Mutating a nanobody against a DUF2087 domain-containing protein

The target is a DUF2087 domain-containing protein from a Bacillota bacterium.

Target sequence: MEKKEKVLQTFMPGGQVKAWPAKLSKQLVILDELARDFELGISYEEKEVNDIIANRYEDYCLVRRMFVDLGFMRRENGVYQLLPEQNWPTYVGEE

Starting nanobody, numbered sequentially along the chain: QVQLVESGGGLVQAGGSLRLSCAASESTSSILRDGWFRQAPGPEREFVATIFWSSGSLYYRNSVKGRFTISRDNAKNTVYLQMNNMKPEDTAVYYCAAGDSDYSIMLGDFVYWGQGTQVTVSS

Computed backbone of the complex, before any changes:
């Protein structure tokens, strides 16, 4: 299993996403890091979500969609909220 | 056309166990991953678990990790979700899904879906 720090050094040197990993397990490490820029209990409009993600990665549409589809965030009527970490997906290995 | 049929849903008490099955009507080389999703009252289905065919890679929603296990029986074209130590918040309609991508767990990348099976956890 690849360590979180190694993935971040490779794909997010200096805190900026420089390349998007091909493997989902590594994508989840990046998404986990990006999700920590948001606070629980805060309601965000879509533009606010975009602006926060854009500080880290230019493809904010991809990240925003993955946040909702993978359970980092919920969206209702154009309003986004970070979900508790217990909702987030995790890679656990191979069977 | 591949059809997915879930079975094994029902009522269980908190702390109990339930095993869901998802039988596919046929094997096809274009299916590369299987997954389970669930929908409680609300607008969106939640990711629960996925398994990839080639690598055997396993992904779980954090809240079910250690309690739920996804597995496959390739000979029977069947995917299972073993749910242990169940909690009232696990109450939902559970859907199995199959997709043709070997690198994504996004909801929109699943091509085939079952009709759903109700799981209810009483306290």

All structures and binding outcomes here are computed predictions, and none has been tested by experiment.

The first variant carries R33M, in the binder's CDR1, where the arginine makes no lasting contact with the target. In this variant, the binder's predicted hold on the target is stronger. M33 makes no lasting contact either, although binder N62 gains a backbone hydrogen bond with target Q86. The effect is presumably indirect, and the variant becomes the working design.

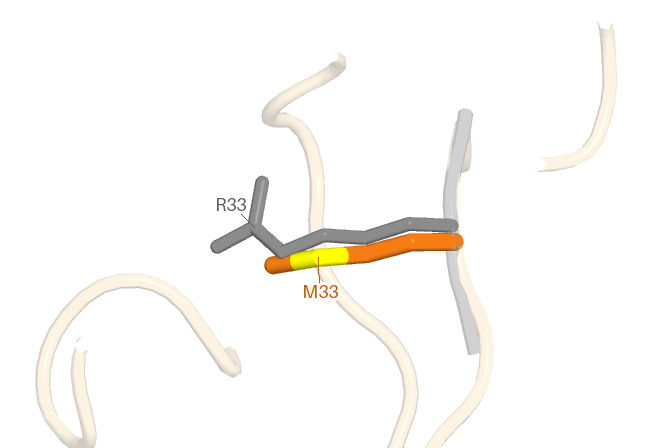
R33M, with no target residue near enough to draw; close-ups show the old side chain in gray, the new one in orange and target residues in blue. These views use one predicted model apiece and draw its polar contacts as dashes; the text goes by what most predictions agree on, which may be fewer bonds.

Binder L58, in CDR2, pairs its backbone with target V92 and G93 and rests against E94 and E95. When L58N is put into the binder, predicted affinity falls sharply. The model finds no reliable bound arrangement. Asparagine is close to leucine in size but polar, which suggests that the nonpolar surface helps hold this stretch against the target strand.

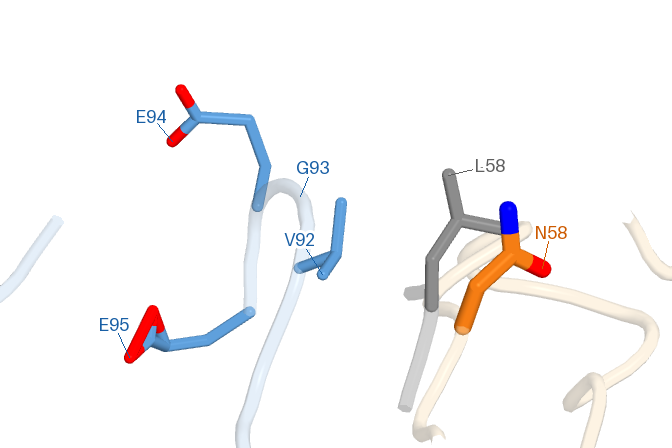
L58N beside target V92, G93, E94 and E95.

I105L changes a CDR3 residue that lies against target L24 and L70. One would expect this variant to bind about as tightly as the working design. Leucine reaches the same partners, so this hydrophobic patch seems to accept either branching pattern. The working design keeps I105.

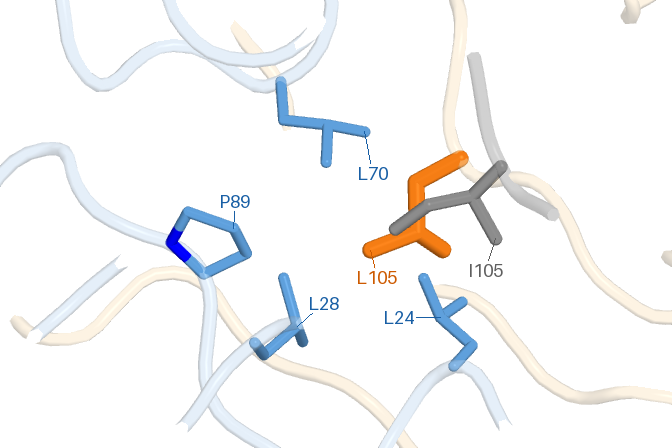
I105L among target L24, L28, L70 and P89.

L58V and Y59E change neighbours in CDR2. Binder L58 lies along the target strand, while Y59 nestles against target L24, S25, L28 and Y91 and hydrogen bonds to the S25 backbone. Think of the pair as a large downgrade to predicted binding. No convincing complex forms in the model. A carboxylate would plausibly suit the largely nonpolar site of Y59 poorly, but its effect cannot be separated from that of shortening L58.

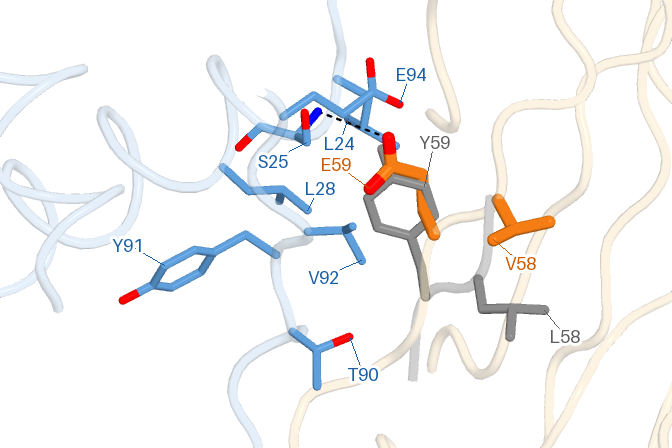
L58V and Y59E with target L24, S25, L28, Y91, V92 and E94.

S104E replaces a CDR3 serine that only grazes target L24. This mutation strongly disfavors binding in the prediction, and the nanobody can no longer be placed with confidence. The serine's slight contact does not explain so large a loss; perhaps a longer, charged side chain is hard to accommodate here.

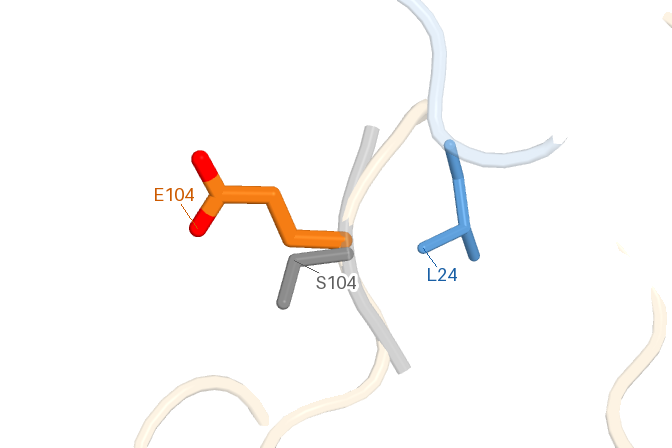
S104E next to target L24.

Y59H and L107V alter the binder's ring beside target L24, S25, L28 and Y91, together with a CDR3 leucine that has no persistent target contact. Relative to the working design, computed binding deteriorates greatly, leaving no dependable structure to inspect. The smaller, more polar histidine may fill the tyrosine's site poorly, though L107V could also disturb its own loop.

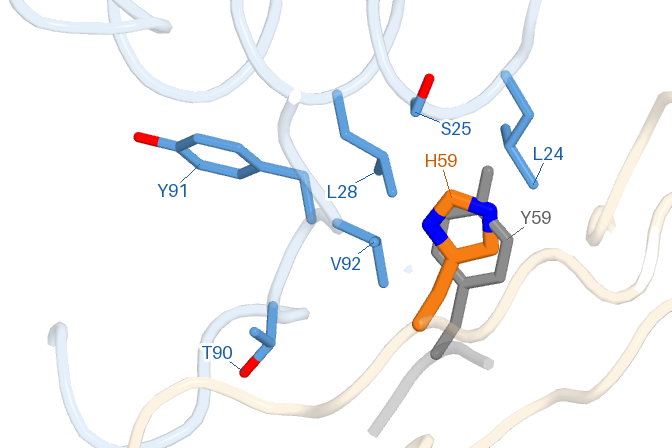
Y59H with target L24, S25, L28 and Y91.

L58E puts an acid in place of the binder leucine that rests on target E94 and E95. In this variant, the modelled hold on the target is far weaker, and no clear binding mode emerges. As with asparagine, nonpolar surface is lost, and repulsion from the target glutamates probably adds to the cost.

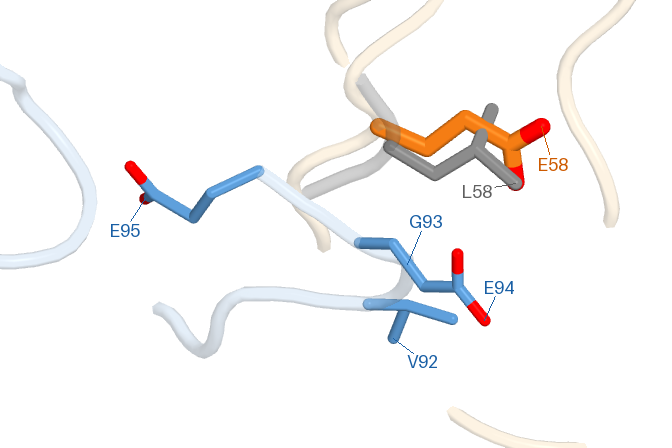
L58E alongside target V92, G93, E94 and E95.

G56S and I105P are made together. Binder G56, in CDR2, shares a backbone hydrogen bond with target E95, and I105 touches target L24 and L70. With both mutations in the binder, predicted affinity drops steeply, and the bound orientation becomes uncertain. Losing glycine and gaining proline each restrict backbone shape, so either could be responsible.

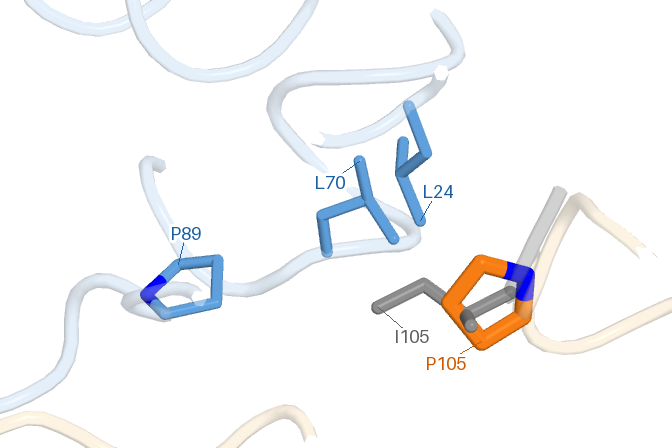
I105P near target L24, L70 and P89.

S55D and Y103N alter residues with only glancing contacts: binder S55, in CDR2, with target E94, and binder Y103, in CDR3, with target L24 and Q27. One would expect this variant to bind much more tightly than the working design. N103 hydrogen bonds to the backbone of target A22 and L24 and fits against K23 and L24, while D55 sits near the like charge of target E94. The short amide appears well suited to the target's backbone here, but the gain belongs to the pair, and both mutations are carried forward.

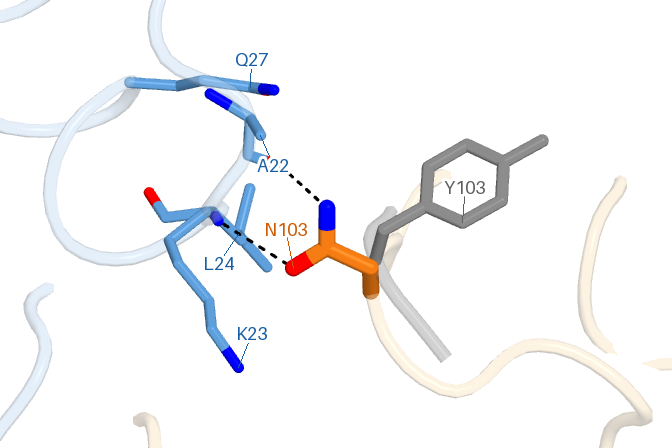
Y103N with target A22, K23, L24 and Q27.

S104M lengthens the binder serine that brushes target L24. Think of it as a downgrade to predicted binding. The methionine reaches toward target Q27 and M66 but makes only faint contact. Its bulk apparently buys no useful packing, which, together with S104E, suggests that a small residue suits this position.

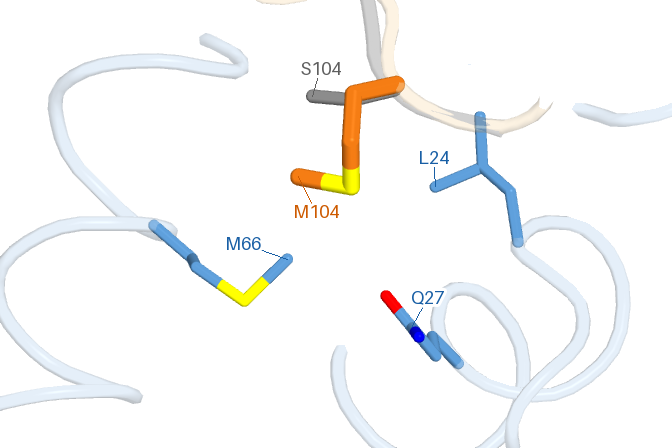
S104M near target L24, Q27 and M66.

F52L and G56P both lie in CDR2, where F52 leans on target L24 and the G56 backbone bonds to target E95. Together they strongly disfavor binding in the model. Neither new residue keeps a stable target contact, and binder L58 loses its packing against target V92. Leucine may lack the ring's reach, and proline has neither glycine's flexibility nor a backbone NH, but their shares of the loss are unknown.

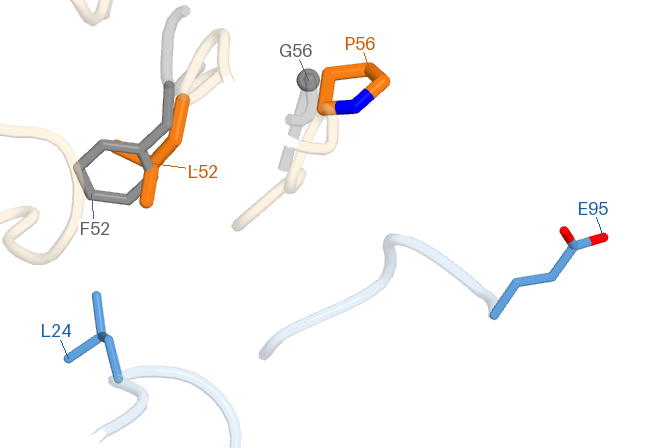
F52L and G56P with target L24 and E95.

S57R enlarges a CDR2 serine that lightly touches target Y91, G93 and E94. Relative to the working design, predicted binding deteriorates severely. The arginine settles against target Y91, but binder I51 and G56 lose their respective packing and hydrogen bond with target E95, and L58 no longer presses on target V92. Making room for the long side chain seems to loosen the fit along the strand.

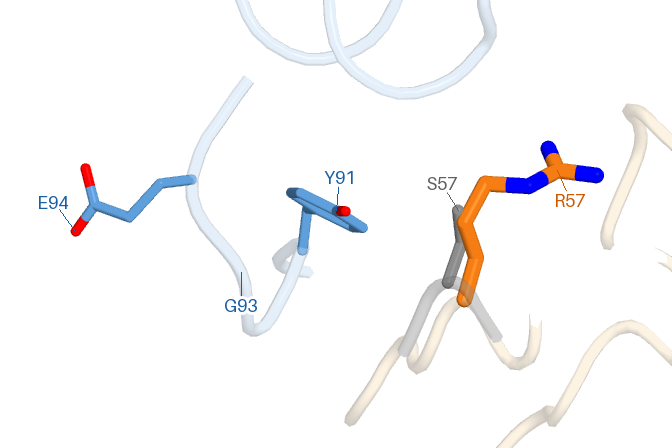
S57R beside target Y91, G93 and E94.

M106K changes a CDR3 methionine that now lies against target R65, D69 and L70. In this variant, the binder's computed hold on the target is stronger. K106 rests on target D69 and forms a salt bridge with it. Lysine keeps a long, flexible chain and adds a complementary charge, which probably outweighs the packing given up. M106K joins the working design.

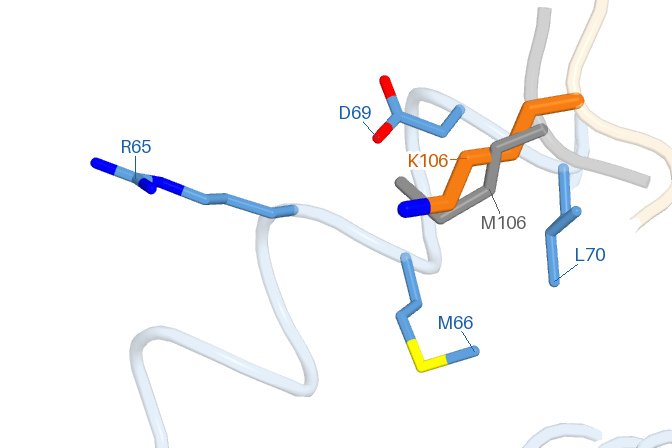
M106K with target R65, M66, D69 and L70.

L58W enlarges the binder leucine that bonds through its backbone to target V92 and G93 and lies across G93, E94 and E95. When tryptophan is put here, predicted affinity falls a long way. W58 contacts V92, G93 and E94 and keeps the V92 hydrogen bond, but the bond to G93 is gone. Also lost are the packing of binder I51 and the hydrogen bond of G56 with target E95, and the contact of N103 with target K23. Hydrophobicity alone is apparently insufficient, and the side chain must also be of a size that preserves the backbone pairing.

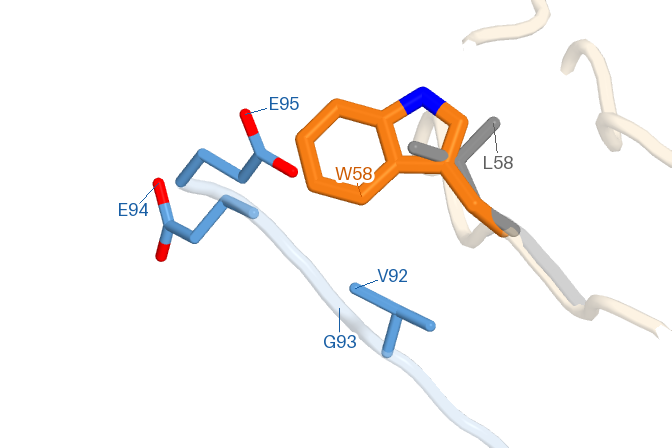
L58W against target V92, G93, E94 and E95.

I51L changes a CDR2 residue in contact with target E95. One would expect binding about as tight as that of the working design. Leucine makes the same contact, suggesting that the exact branching matters little. I51 is retained.

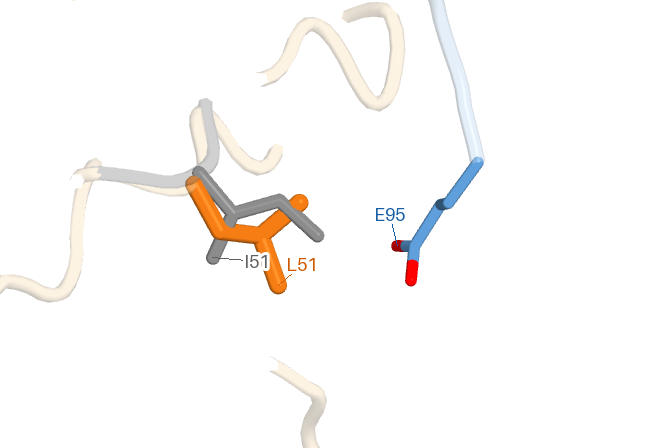
I51L next to target E95.

S104P and I105F modify adjacent CDR3 residues. In the working design, S104 skims target L24, and I105 sits against target L24 and P89. Think of this pair as a major downgrade to modelled binding. P104 now presses on L24, F105 meets L24 and L70, and binder N62 gains contact with target W88. However, binder N103 loses its hydrogen bond to target A22 and its contact with K23, and binder S63 loses its packing against target Q86. A stiffer, bulkier loop may displace N103, though neither mutation can be blamed alone.

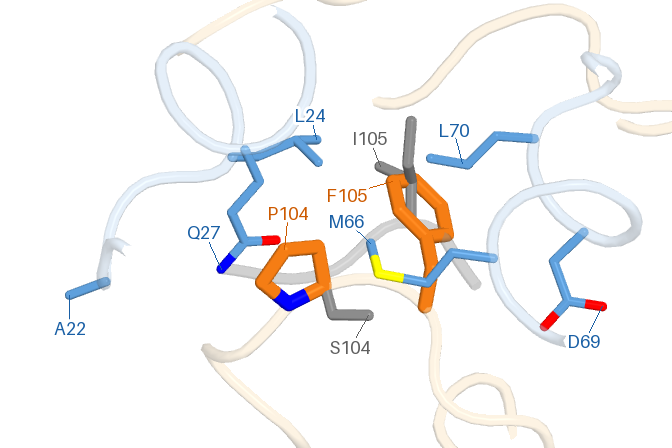
S104P and I105F near target A22, L24 and L70, with the old binder laid onto the new pose.

L58Y and S104D replace the binder leucine on the target strand from V92 to E95 and the serine at the edge of target L24. The combination is predicted to disfavor binding heavily, and it yields no trustworthy complex. Either the bulky ring or the added acid could be the cause, in keeping with L58W and S104E.

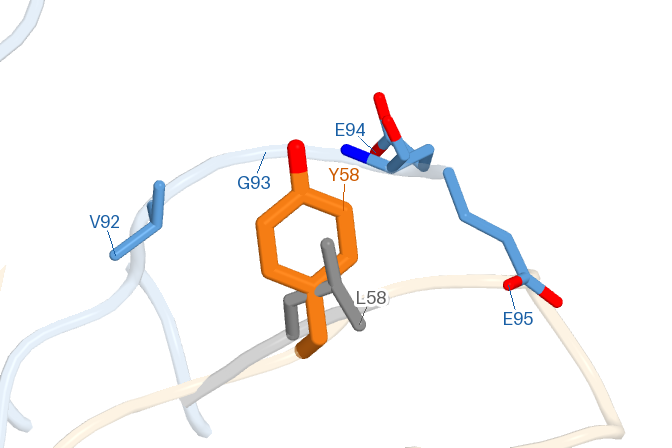
L58Y beside target V92, G93, E94 and E95, with the variant laid onto the earlier design's pose.

N103D turns into an acid the binder amide that bonds to the backbone of target A22 and L24 and touches K23 and L24. Relative to the working design, predicted binding deteriorates. D103 keeps only a faint contact with L24, and binder D55 loses a salt bridge that it makes with target K23 in the working design. Aspartate has nearly the shape of asparagine, but its side chain cannot donate hydrogen bonds, so the amide NH2 is probably what this site rewards.

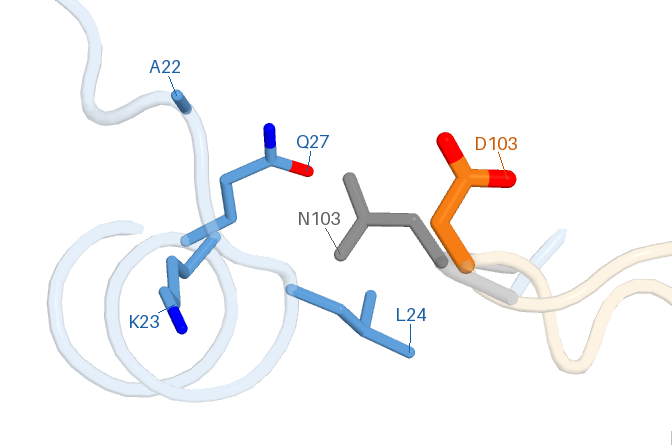
N103D with target A22, K23, L24 and Q27.

Y59F removes the hydroxyl from the binder tyrosine that contacts target L24, S25, L28 and Y91 and bonds to the S25 backbone. In this variant, the predicted hold on the target is essentially unchanged. F59 keeps the packing without the hydrogen bond, which implies that the ring does most of the work. The working design keeps Y59.

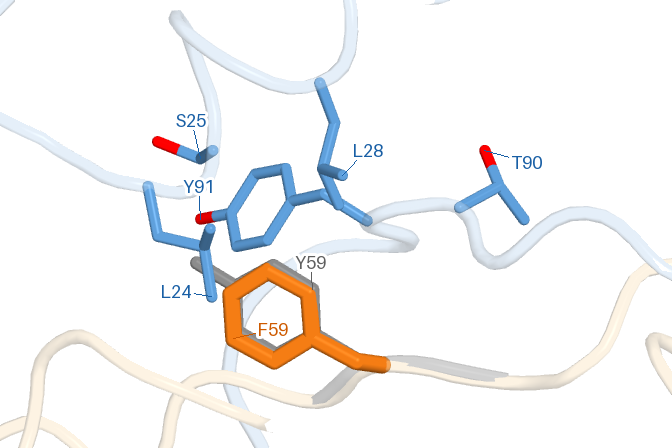
Y59F among target L24, S25, L28, T90 and Y91.

The best design overall carries R33M, S55D, Y103N and M106K. Its interface is modelled with confidence, and it is predicted to bind far better than the starting nanobody.

Final sequence: QVQLVESGGGLVQAGGSLRLSCAASESTSSILMDGWFRQAPGPEREFVATIFWSDGSLYYRNSVKGRFTISRDNAKNTVYLQMNNMKPEDTAVYYCAAGDSDNSIKLGDFVYWGQGTQVTVSS

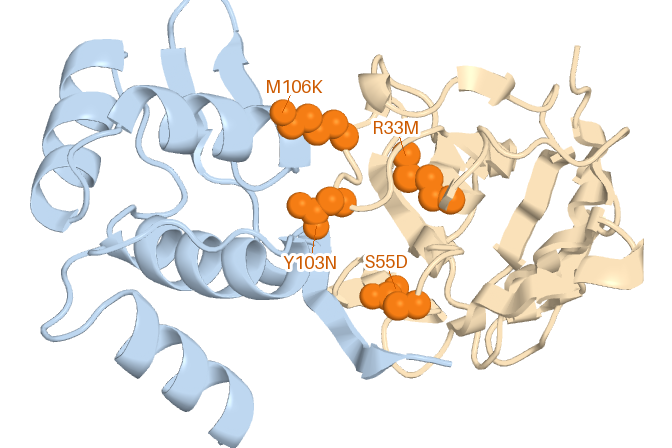
The whole final complex, with the target in pale blue, the binder in pale orange and the side chains that differ from the start as orange spheres.

The predictions favor a binder that pairs its backbone with the target's C-terminal strand, through G56, L58 and Y60. Framework residues R61, N62 and S63 extend the interface over target E85 to W88, though they are not varied here. Position 58 does best with leucine, while polar, acidic or much larger replacements are costly. Small residues appear to suit positions 56 and 57, position 59 accepts tyrosine or phenylalanine, and positions 51 and 105 accept isoleucine or leucine. Binder F52, Y59 and I105 together surround target L24.

In CDR3, the predictions favor a neutral amide at 103 for the backbone of target A22 and L24, a small serine at 104, and a positive charge at 106 facing target D69. Away from the contact surface, they prefer methionine to arginine at 33. They argue against arginine at 57, acids at 58, 103 or 104, and added bulk that gains packing at the expense of backbone hydrogen bonds. Prolines at 56, 104 and 105, and glutamate or histidine at 59, also look risky, although each appears only alongside another mutation.